# Fitting an antibody to an acidic face of acyl carrier protein

This site on an acyl carrier protein from Eubacteriales mixes carboxylates with small hydrophobic patches. An antibody must cover the nonpolar surface without stripping water from charged groups and leaving them unpartnered. All structures and binding outcomes here come from a structure prediction model, and none has been measured.

Target: MFMFDKVKQLLVEELQIDESEITLDAELSRDLGINSIDLADLILRCEEQFNIEIPEDDANEFITVGDVVNYLESL

Starting antibody Fv: VH: QVQLVQSGAEVKKPGASVKVSCKASGYTFIYWIIHWVRQAPGQGLEWMGRINLYDGTAKYAPRLQDRVTMTRDTSTSTVYMELSSLRSEDTAVYYCARELGLSLDYWGQGTTVTVSS VL: DVVMTQSPLSLPVTLGQPASISCKSSQSLVDSYRPTVLNWFQQRPGQSPRRLIYWVSKRDSGVPDRFSGSGSGTDFTLKISRVEAEDVGVYYCMQSRELPLTFGQGTRLEIK

Predicted starting complex, target first:
């Protein structure tokens, strides 16, 4: 399963985001309606699923779905 | 290492087309958005457009949208920018650059395109 | 389109002295959904642009700490605390709040 598909699945399952709105250039806040609480939940789920730690300073740089995907791919 | 390596210099006549390539390495190609920016001699930078490499969709600068096409080939990790109906004012260095955090974090080395009669 | 205006366009500086470059946008770059996306690039002679600063003040990896960015709204500044010989080149600001991406005219930094 491609990393984009894994992130998309998290967004759909954990945050009930409409799958059709999820593209690489979709902005977490502007386009998907993810607030700071939602983002914290997404980060925790990413940490659990990928068995990693995501520092707050790194997570604060996520604007788009692509930013998240590319961060996870770089690990 | 992240690398964006562009094709070599081109000399074209007015009315021709040019297709510049940008080959990516050192990272997973399809998860990125690539922008194209050009720089006429002695002048500043002009944004031309961008392409989403996952689904192939592109957005173009309105001034160029009738003449520019951006495509990609996932099998060779290569992005292409094609500019048609060339004019002398299209003489420029053409850059590809990748997007991260709504910024352009890495740039190719540039491709000089000269349009002369 | 958001128009980006830099000043000065030519900046002769004595080695070891500070330099300051202004960038003004025709509309506020404040956005309720994201940080202010104002960028600074350096283009050394004969080279492609290199990112220095993103999101107004964040230094890119490998950029010396003598470079700093600041500003808000429509007014932004790039500062070099002590100019070195390798700093010669053209500096561009760029807004990425909206498409089309737009750049300032560039500021040519030279050693006098």
């Amino acid at each position: 399963m491609f990393m984009f598909d894994k992130v998309k699945q998290l967004l759909v399952e954990e945050l009930q985001i409409d799958e059709s709105e999820i593209t690489l250039d979709a902005e977490l806040s502007r386009d998907l309606g993810i607030n700071s609480i939602d983002l914290a939940d997404l980060i925790l789920r990413c940490e659990e699923q990928f068995n990693i730690e995501i520092p707050e300073d790194d997570a604060n740089e996520f604007i788009t779905v692509g930013d998240v995907v590319n961060y996870l791919e770089s690990l | 290492q992240v690398q964006l390596v562009q094709s070599g210099a081109e000399v074209k006549k007015p009315g021709a087309s040019v297709k510049v390539s940008c080959k990516a390495s050192g990272y997973t190609f399809i998860y990125w958005i690539i922008h194209w920016v050009r720089q006429a001699p002695g002048q500043g930078l002009e944004w031309m457009g961008r392409i989403n490499l996952y689904d192939g969709t592109a957005k173009y600068a309105p001034r160029l949208q009738d003449r520019v096409t951006m495509t990609r080939d996932t099998s060779t990790s290569t992005v292409y920018m094609e500019l048609s109906s060339l004019r002398s004012e299209d003489t420029a260095v053409y850059y590809c650059a990748r997007e991260l955090g709504l910024s352009l974090d890495y740039w190719g080395q540039g491709t000089t395109v000269t349009v002369s009669s | 389109d958001v128009v980006m205006t830099q000043s000065p366009l030519s900046l002769p500086v004595t080695l070891g002295q500070p330099a300051s470059i202004s960038c003004k946008s025709s509309q506020s770059l404040v956005d309720s959904y994201r940080p202010t996306v104002l960028n600074w690039f350096q283009q050394r002679p004969g080279q492609s642009p290199r990112r220095l600063i993103y999101w107004v003040s964040k230094r890119d990896s490998g950029v010396p700490d003598r470079f700093s960015g600041s500003g808000s709204g429509t007014d932004f500044t790039l500062k070099i605390s002590r100019v070195e010989a390798e700093d010669v080149g053209v500096y561009y600001c760029m807004q990425s709040r909206e498409l089309p991406l737009t750049f300032g005219q560039g500021t040519r930094l030279e050693i006098k």

Numbering runs sequentially along each chain rather than following an antibody scheme. Each step makes swaps in the parent, the best design so far.

## CDR-H1, CDR-H3 and their light-chain neighbours

Step 1 combines heavy-chain I30V and L100N with light-chain Y33T. Computed binding goes down. The asparagine only grazes target D67, where leucine rested, and the threonine keeps tyrosine's contact with target R30 but loses S29. Heavy-chain position 30 stays marginal to target L24. No single swap can be blamed.

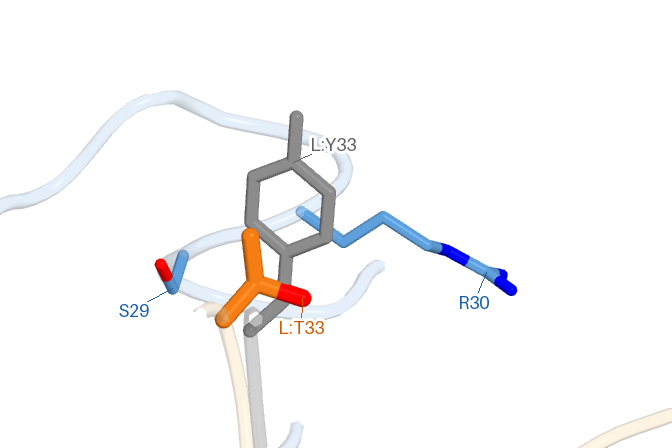
Light-chain Y33T, with the old side chain gray, the new one orange and target S29 and R30 blue. Only one of the repeated predictions is pictured each time, with dashes for its possible hydrogen bonds; the text counts only contacts that most of the models share.

Step 2 tries heavy-chain Y31W and L102I with light-chain Y54D, for a large predicted loss. In the parent, heavy-chain Y31 hydrogen-bonds to the target's M3 backbone, heavy-chain L102 covers target I63, and light-chain Y54 hydrogen-bonds to target E61. The variant cannot be placed reliably, so its contacts are unknown.

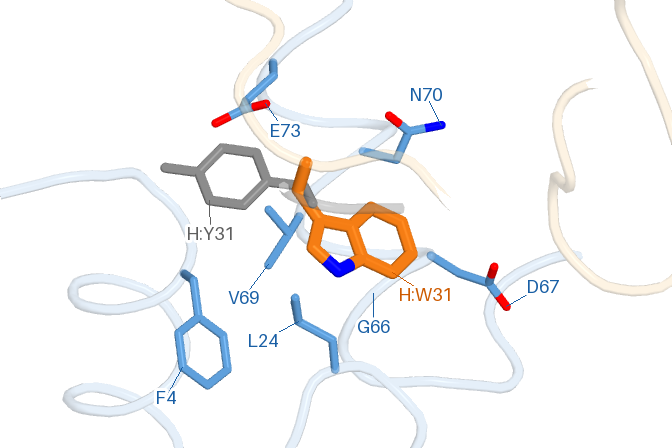
Heavy-chain Y31W among target residues including F4, V69 and N70.

Step 3, light-chain K58H, is expected to give a weaker binder. Lysine forms a salt bridge with target E61, which histidine hardly reaches. A shorter, mostly neutral side chain probably leaves that carboxylate poorly compensated.

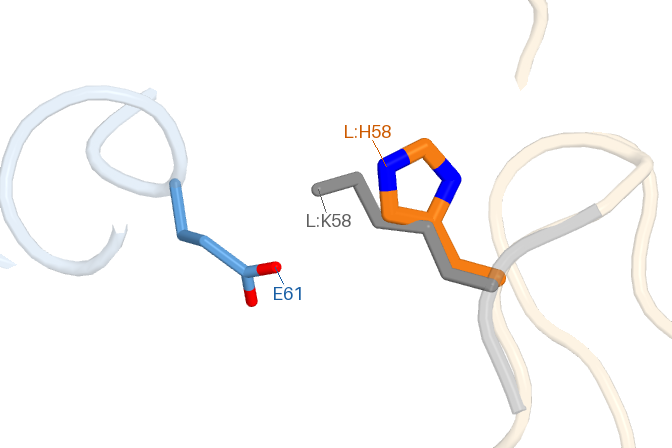
Light-chain K58H beside target E61.

With heavy-chain Y31D and L102P plus light-chain Y33G in step 4, computed binding falls steeply. No dependable pose emerges. Aspartate may suit target M3, F4 and V69 poorly, and proline may distort CDR-H3, but these effects cannot be separated.

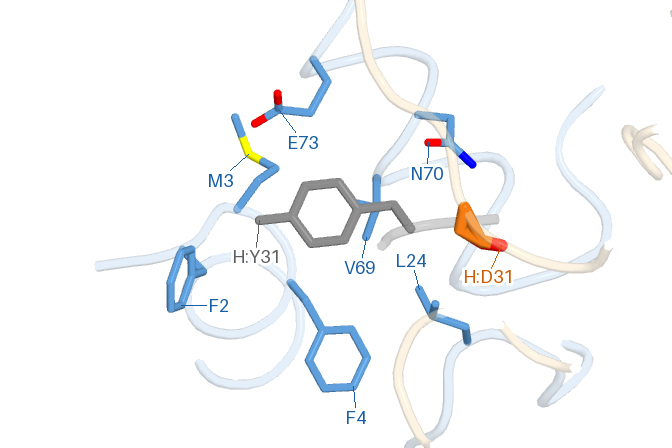
Heavy-chain Y31D laid onto the parent's pose, near target M3, F4 and V69.

## Around target I63 and E61

Step 5 makes light-chain V37F and brings a predicted gain. Valine has no stable target contact, whereas phenylalanine reaches target I63, plausibly burying more hydrophobic surface. Nearby, heavy-chain L102 now meets target E27, and light-chain R34 settles against target R30 as light-chain Y33 withdraws. This variant becomes the parent.

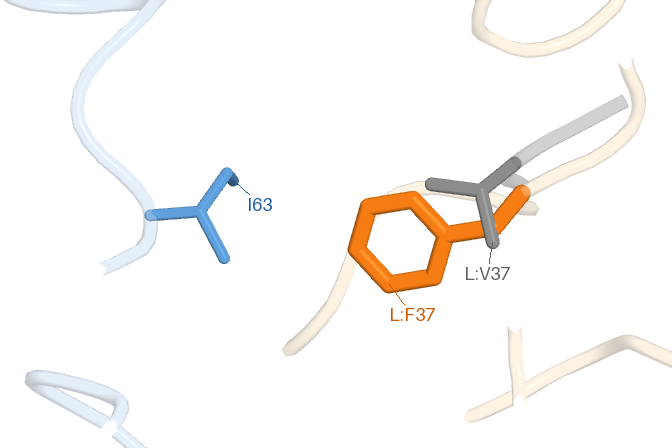
Light-chain V37F beside target I63.

Step 6 introduces heavy-chain Y31V with light-chain W55L and K58M, and computed binding holds about level. Both aromatic rings' contacts largely disappear, as does lysine's salt bridge. However, the pose shifts and light-chain R51 pairs with target E61 instead, which may help compensate.

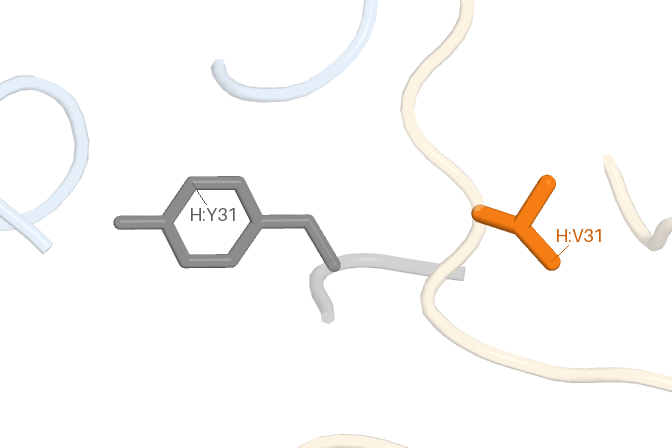
Heavy-chain Y31V, with the parent laid onto the new pose and no target residue close enough to draw.

Light-chain Y33G, in step 7, leaves predicted binding essentially unchanged. In this parent the tyrosine merely brushes target S29, as does glycine, so the ring appears dispensable.

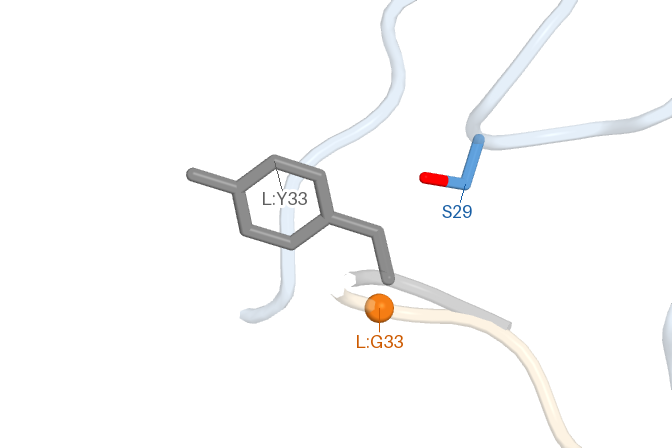
Light-chain Y33G near target S29.

Step 8 joins heavy-chain Y31F and L100K to light-chain F37S, with no clear predicted gain or loss. Phenylalanine keeps much of tyrosine's packing but lacks the hydroxyl that bonds to the target's M3 and F4 backbone. Serine gives up target I63, and lysine only skims target D67. Opposing effects may be cancelling.

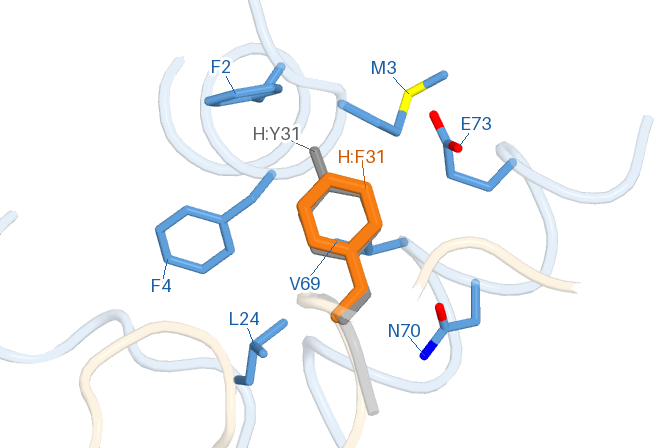
Heavy-chain Y31F among target residues including F2, M3, F4 and V69.

After light-chain Y54I in step 9, computed binding stays much the same. This framework position loses its hydrogen bond and packing with target E61. The salt bridge from light-chain K58 may be partner enough.

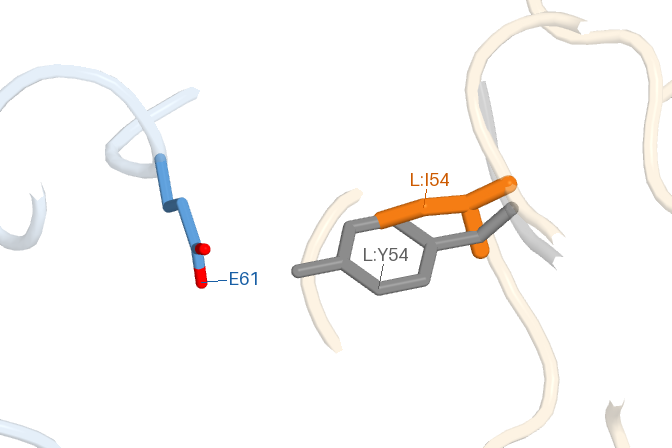
Light-chain Y54I near target E61.

## CDR-H3 and the surrounding loops

Step 10 makes heavy-chain T28R, Y54P and L102I, and is expected to yield a much weaker binder. Arginine loses threonine's hydrogen bond to target E73, and proline loses tyrosine's contact with target F4. Isoleucine retains target E27 and I63 and adds T64, but light-chain F37 comes off I63. Any of these changes could contribute.

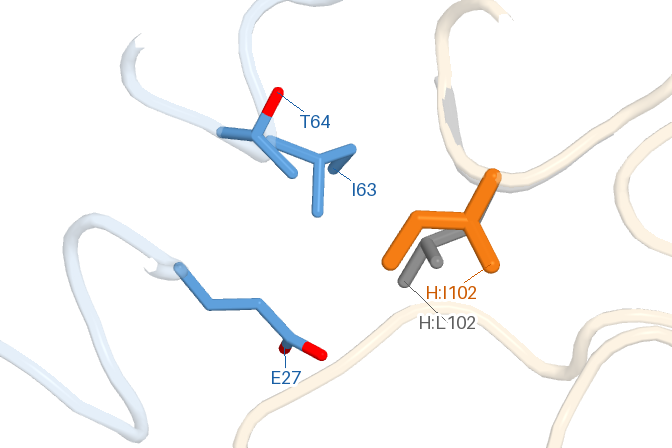
Heavy-chain L102I with target E27, I63 and T64.

Heavy-chain L102W stands alone in step 11 and produces a large predicted loss. Tryptophan hydrogen-bonds to target E27 but forfeits leucine's packing against E27 and I63. The bulky ring probably fits badly, and a new polar contact does not appear to repay that cost.

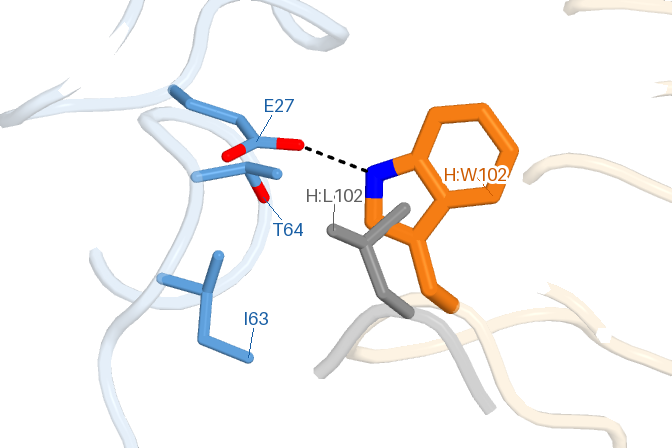
Heavy-chain L102W with target E27, I63 and T64.

Step 12 combines heavy-chain Y31I and L102Y with light-chain R34L. Computed binding drops sharply, and the variant's placement is uncertain. Leucine cannot reproduce arginine's salt bridge to target E27, and another aromatic at heavy-chain 102 may fit poorly, though neither explanation is tested alone here.

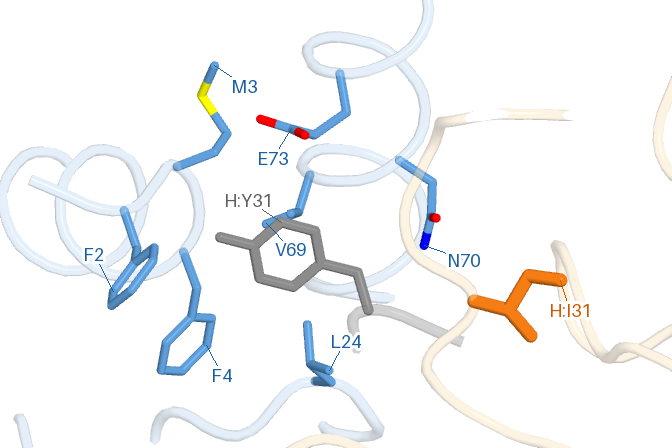
Heavy-chain Y31I laid onto the parent's pose, near target M3, F4 and V69.

Heavy-chain L100R and G101Y accompany light-chain F37V in step 13, giving a predicted loss. Tyrosine keeps glycine's backbone hydrogen bond to target D67 and adds packing against E61 and D67, while arginine makes only glancing contact. Valine gives up target I63. Undoing step 5 is a plausible cause, although the other swaps may share it.

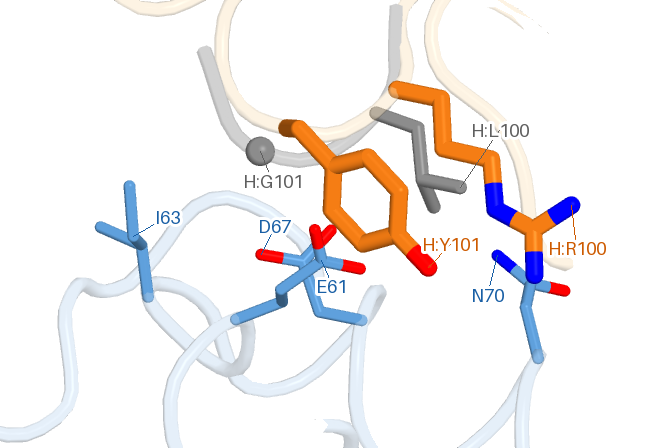
Heavy-chain G101Y and L100R with target E61, I63, D67 and N70.

Step 14 takes heavy-chain L100K by itself, and computed binding goes up. Lysine touches target D67 less than leucine does, so direct contact does not explain the result. Its positive charge may suit the acidic surroundings. Elsewhere, heavy-chain W32 and N52 gain packing against target N70 and L24 respectively, while heavy-chain Y31 loses its bond to the target's F4 backbone. The swap is carried forward.

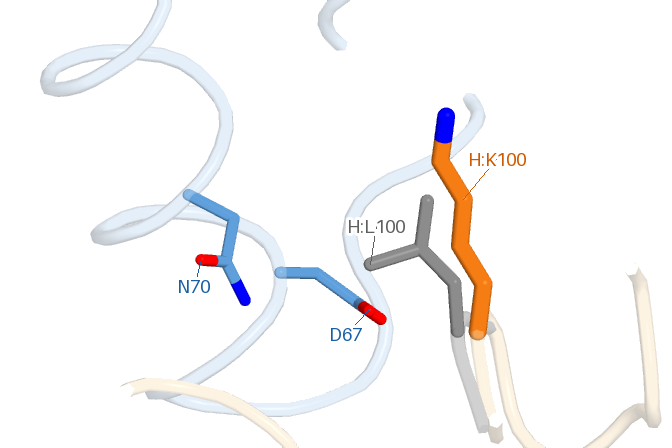
Heavy-chain L100K near target D67 and N70.

In step 15, heavy-chain I34M and G101S with light-chain R97D deliver a predicted gain. Serine keeps the backbone bond to target D67 and adds a hydrogen bond to the target's E61 backbone. Aspartate replaces an arginine at the fringe of target R30, forming a salt bridge and a backbone hydrogen bond with it. Heavy-chain position 34 has no stable target contact before or after.

The new polar pairs may outweigh hydrogen bonds lost between CDR-H1 and target N70 and E73, but no swap is isolated. All three enter the parent.

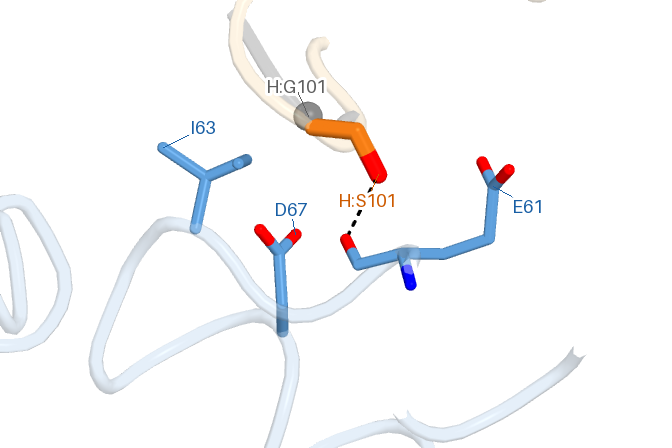
Heavy-chain G101S with target E61, I63 and D67.

Step 16 tries heavy-chain S101L with light-chain F37Y and K58R. A much weaker binder is expected. Tyrosine still covers target I63, but target E61 loses its bonds to heavy-chain S101 and light-chain K58 and Y54, and now lies against leucine. Leaving that acid without its polar partners is a likely cost.

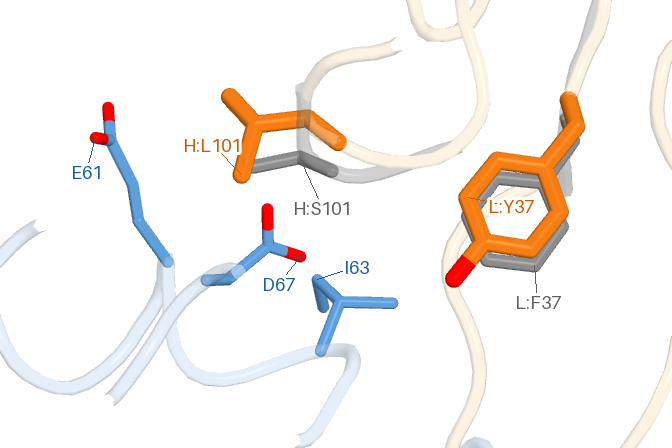
Heavy-chain S101L and light-chain F37Y with target E61, I63 and D67.

## The whole interface

The best design comes from step 15 and carries heavy-chain I34M, L100K and G101S with light-chain V37F and R97D. Its predicted binding is far stronger than the starting antibody's, and its interface is modelled with confidence.

Final design: VH: QVQLVQSGAEVKKPGASVKVSCKASGYTFIYWIMHWVRQAPGQGLEWMGRINLYDGTAKYAPRLQDRVTMTRDTSTSTVYMELSSLRSEDTAVYYCAREKSLSLDYWGQGTTVTVSS VL: DVVMTQSPLSLPVTLGQPASISCKSSQSLVDSYRPTFLNWFQQRPGQSPRRLIYWVSKRDSGVPDRFSGSGSGTDFTLKISRVEAEDVGVYYCMQSDELPLTFGQGTRLEIK

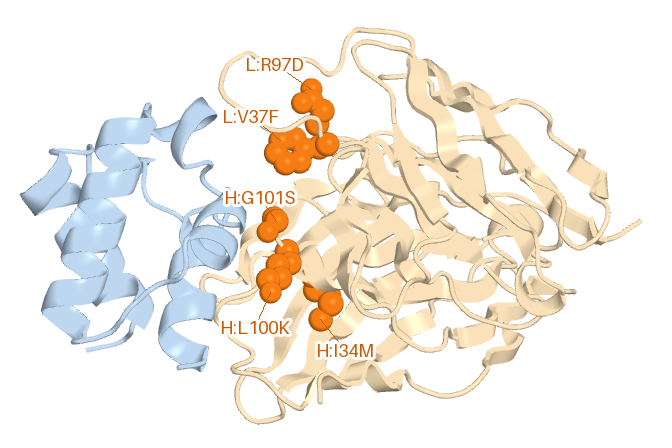
The final complex, with the target pale blue, the antibody pale orange and side chains changed from the start as orange spheres.

The predictions favor hydrophobic cover over target I63, supplied by leucine at heavy-chain 102 and phenylalanine at light-chain 37. Around it, they favor complementary charge, most clearly lysine at light-chain 58 for target E61 and lysine at heavy-chain 100 near target D67. The best design also pairs heavy-chain R50 with target D25, light-chain R34 with target E27, and light-chain D97 with target R30, and has a small hydrogen-bonding side chain at heavy-chain 101.

Heavy-chain Y31 covers the target's M3, F4 and V69 patch, although valine and phenylalanine are tolerated in combination with other swaps. Light-chain 33 and 54 can each lose their ring at little predicted cost once light-chain F37 is present.

The predictions argue against leaving target E61 without a positive partner and against replacing heavy-chain L102. Every variant that changes this leucine shows a large predicted loss, though only tryptophan is tested alone.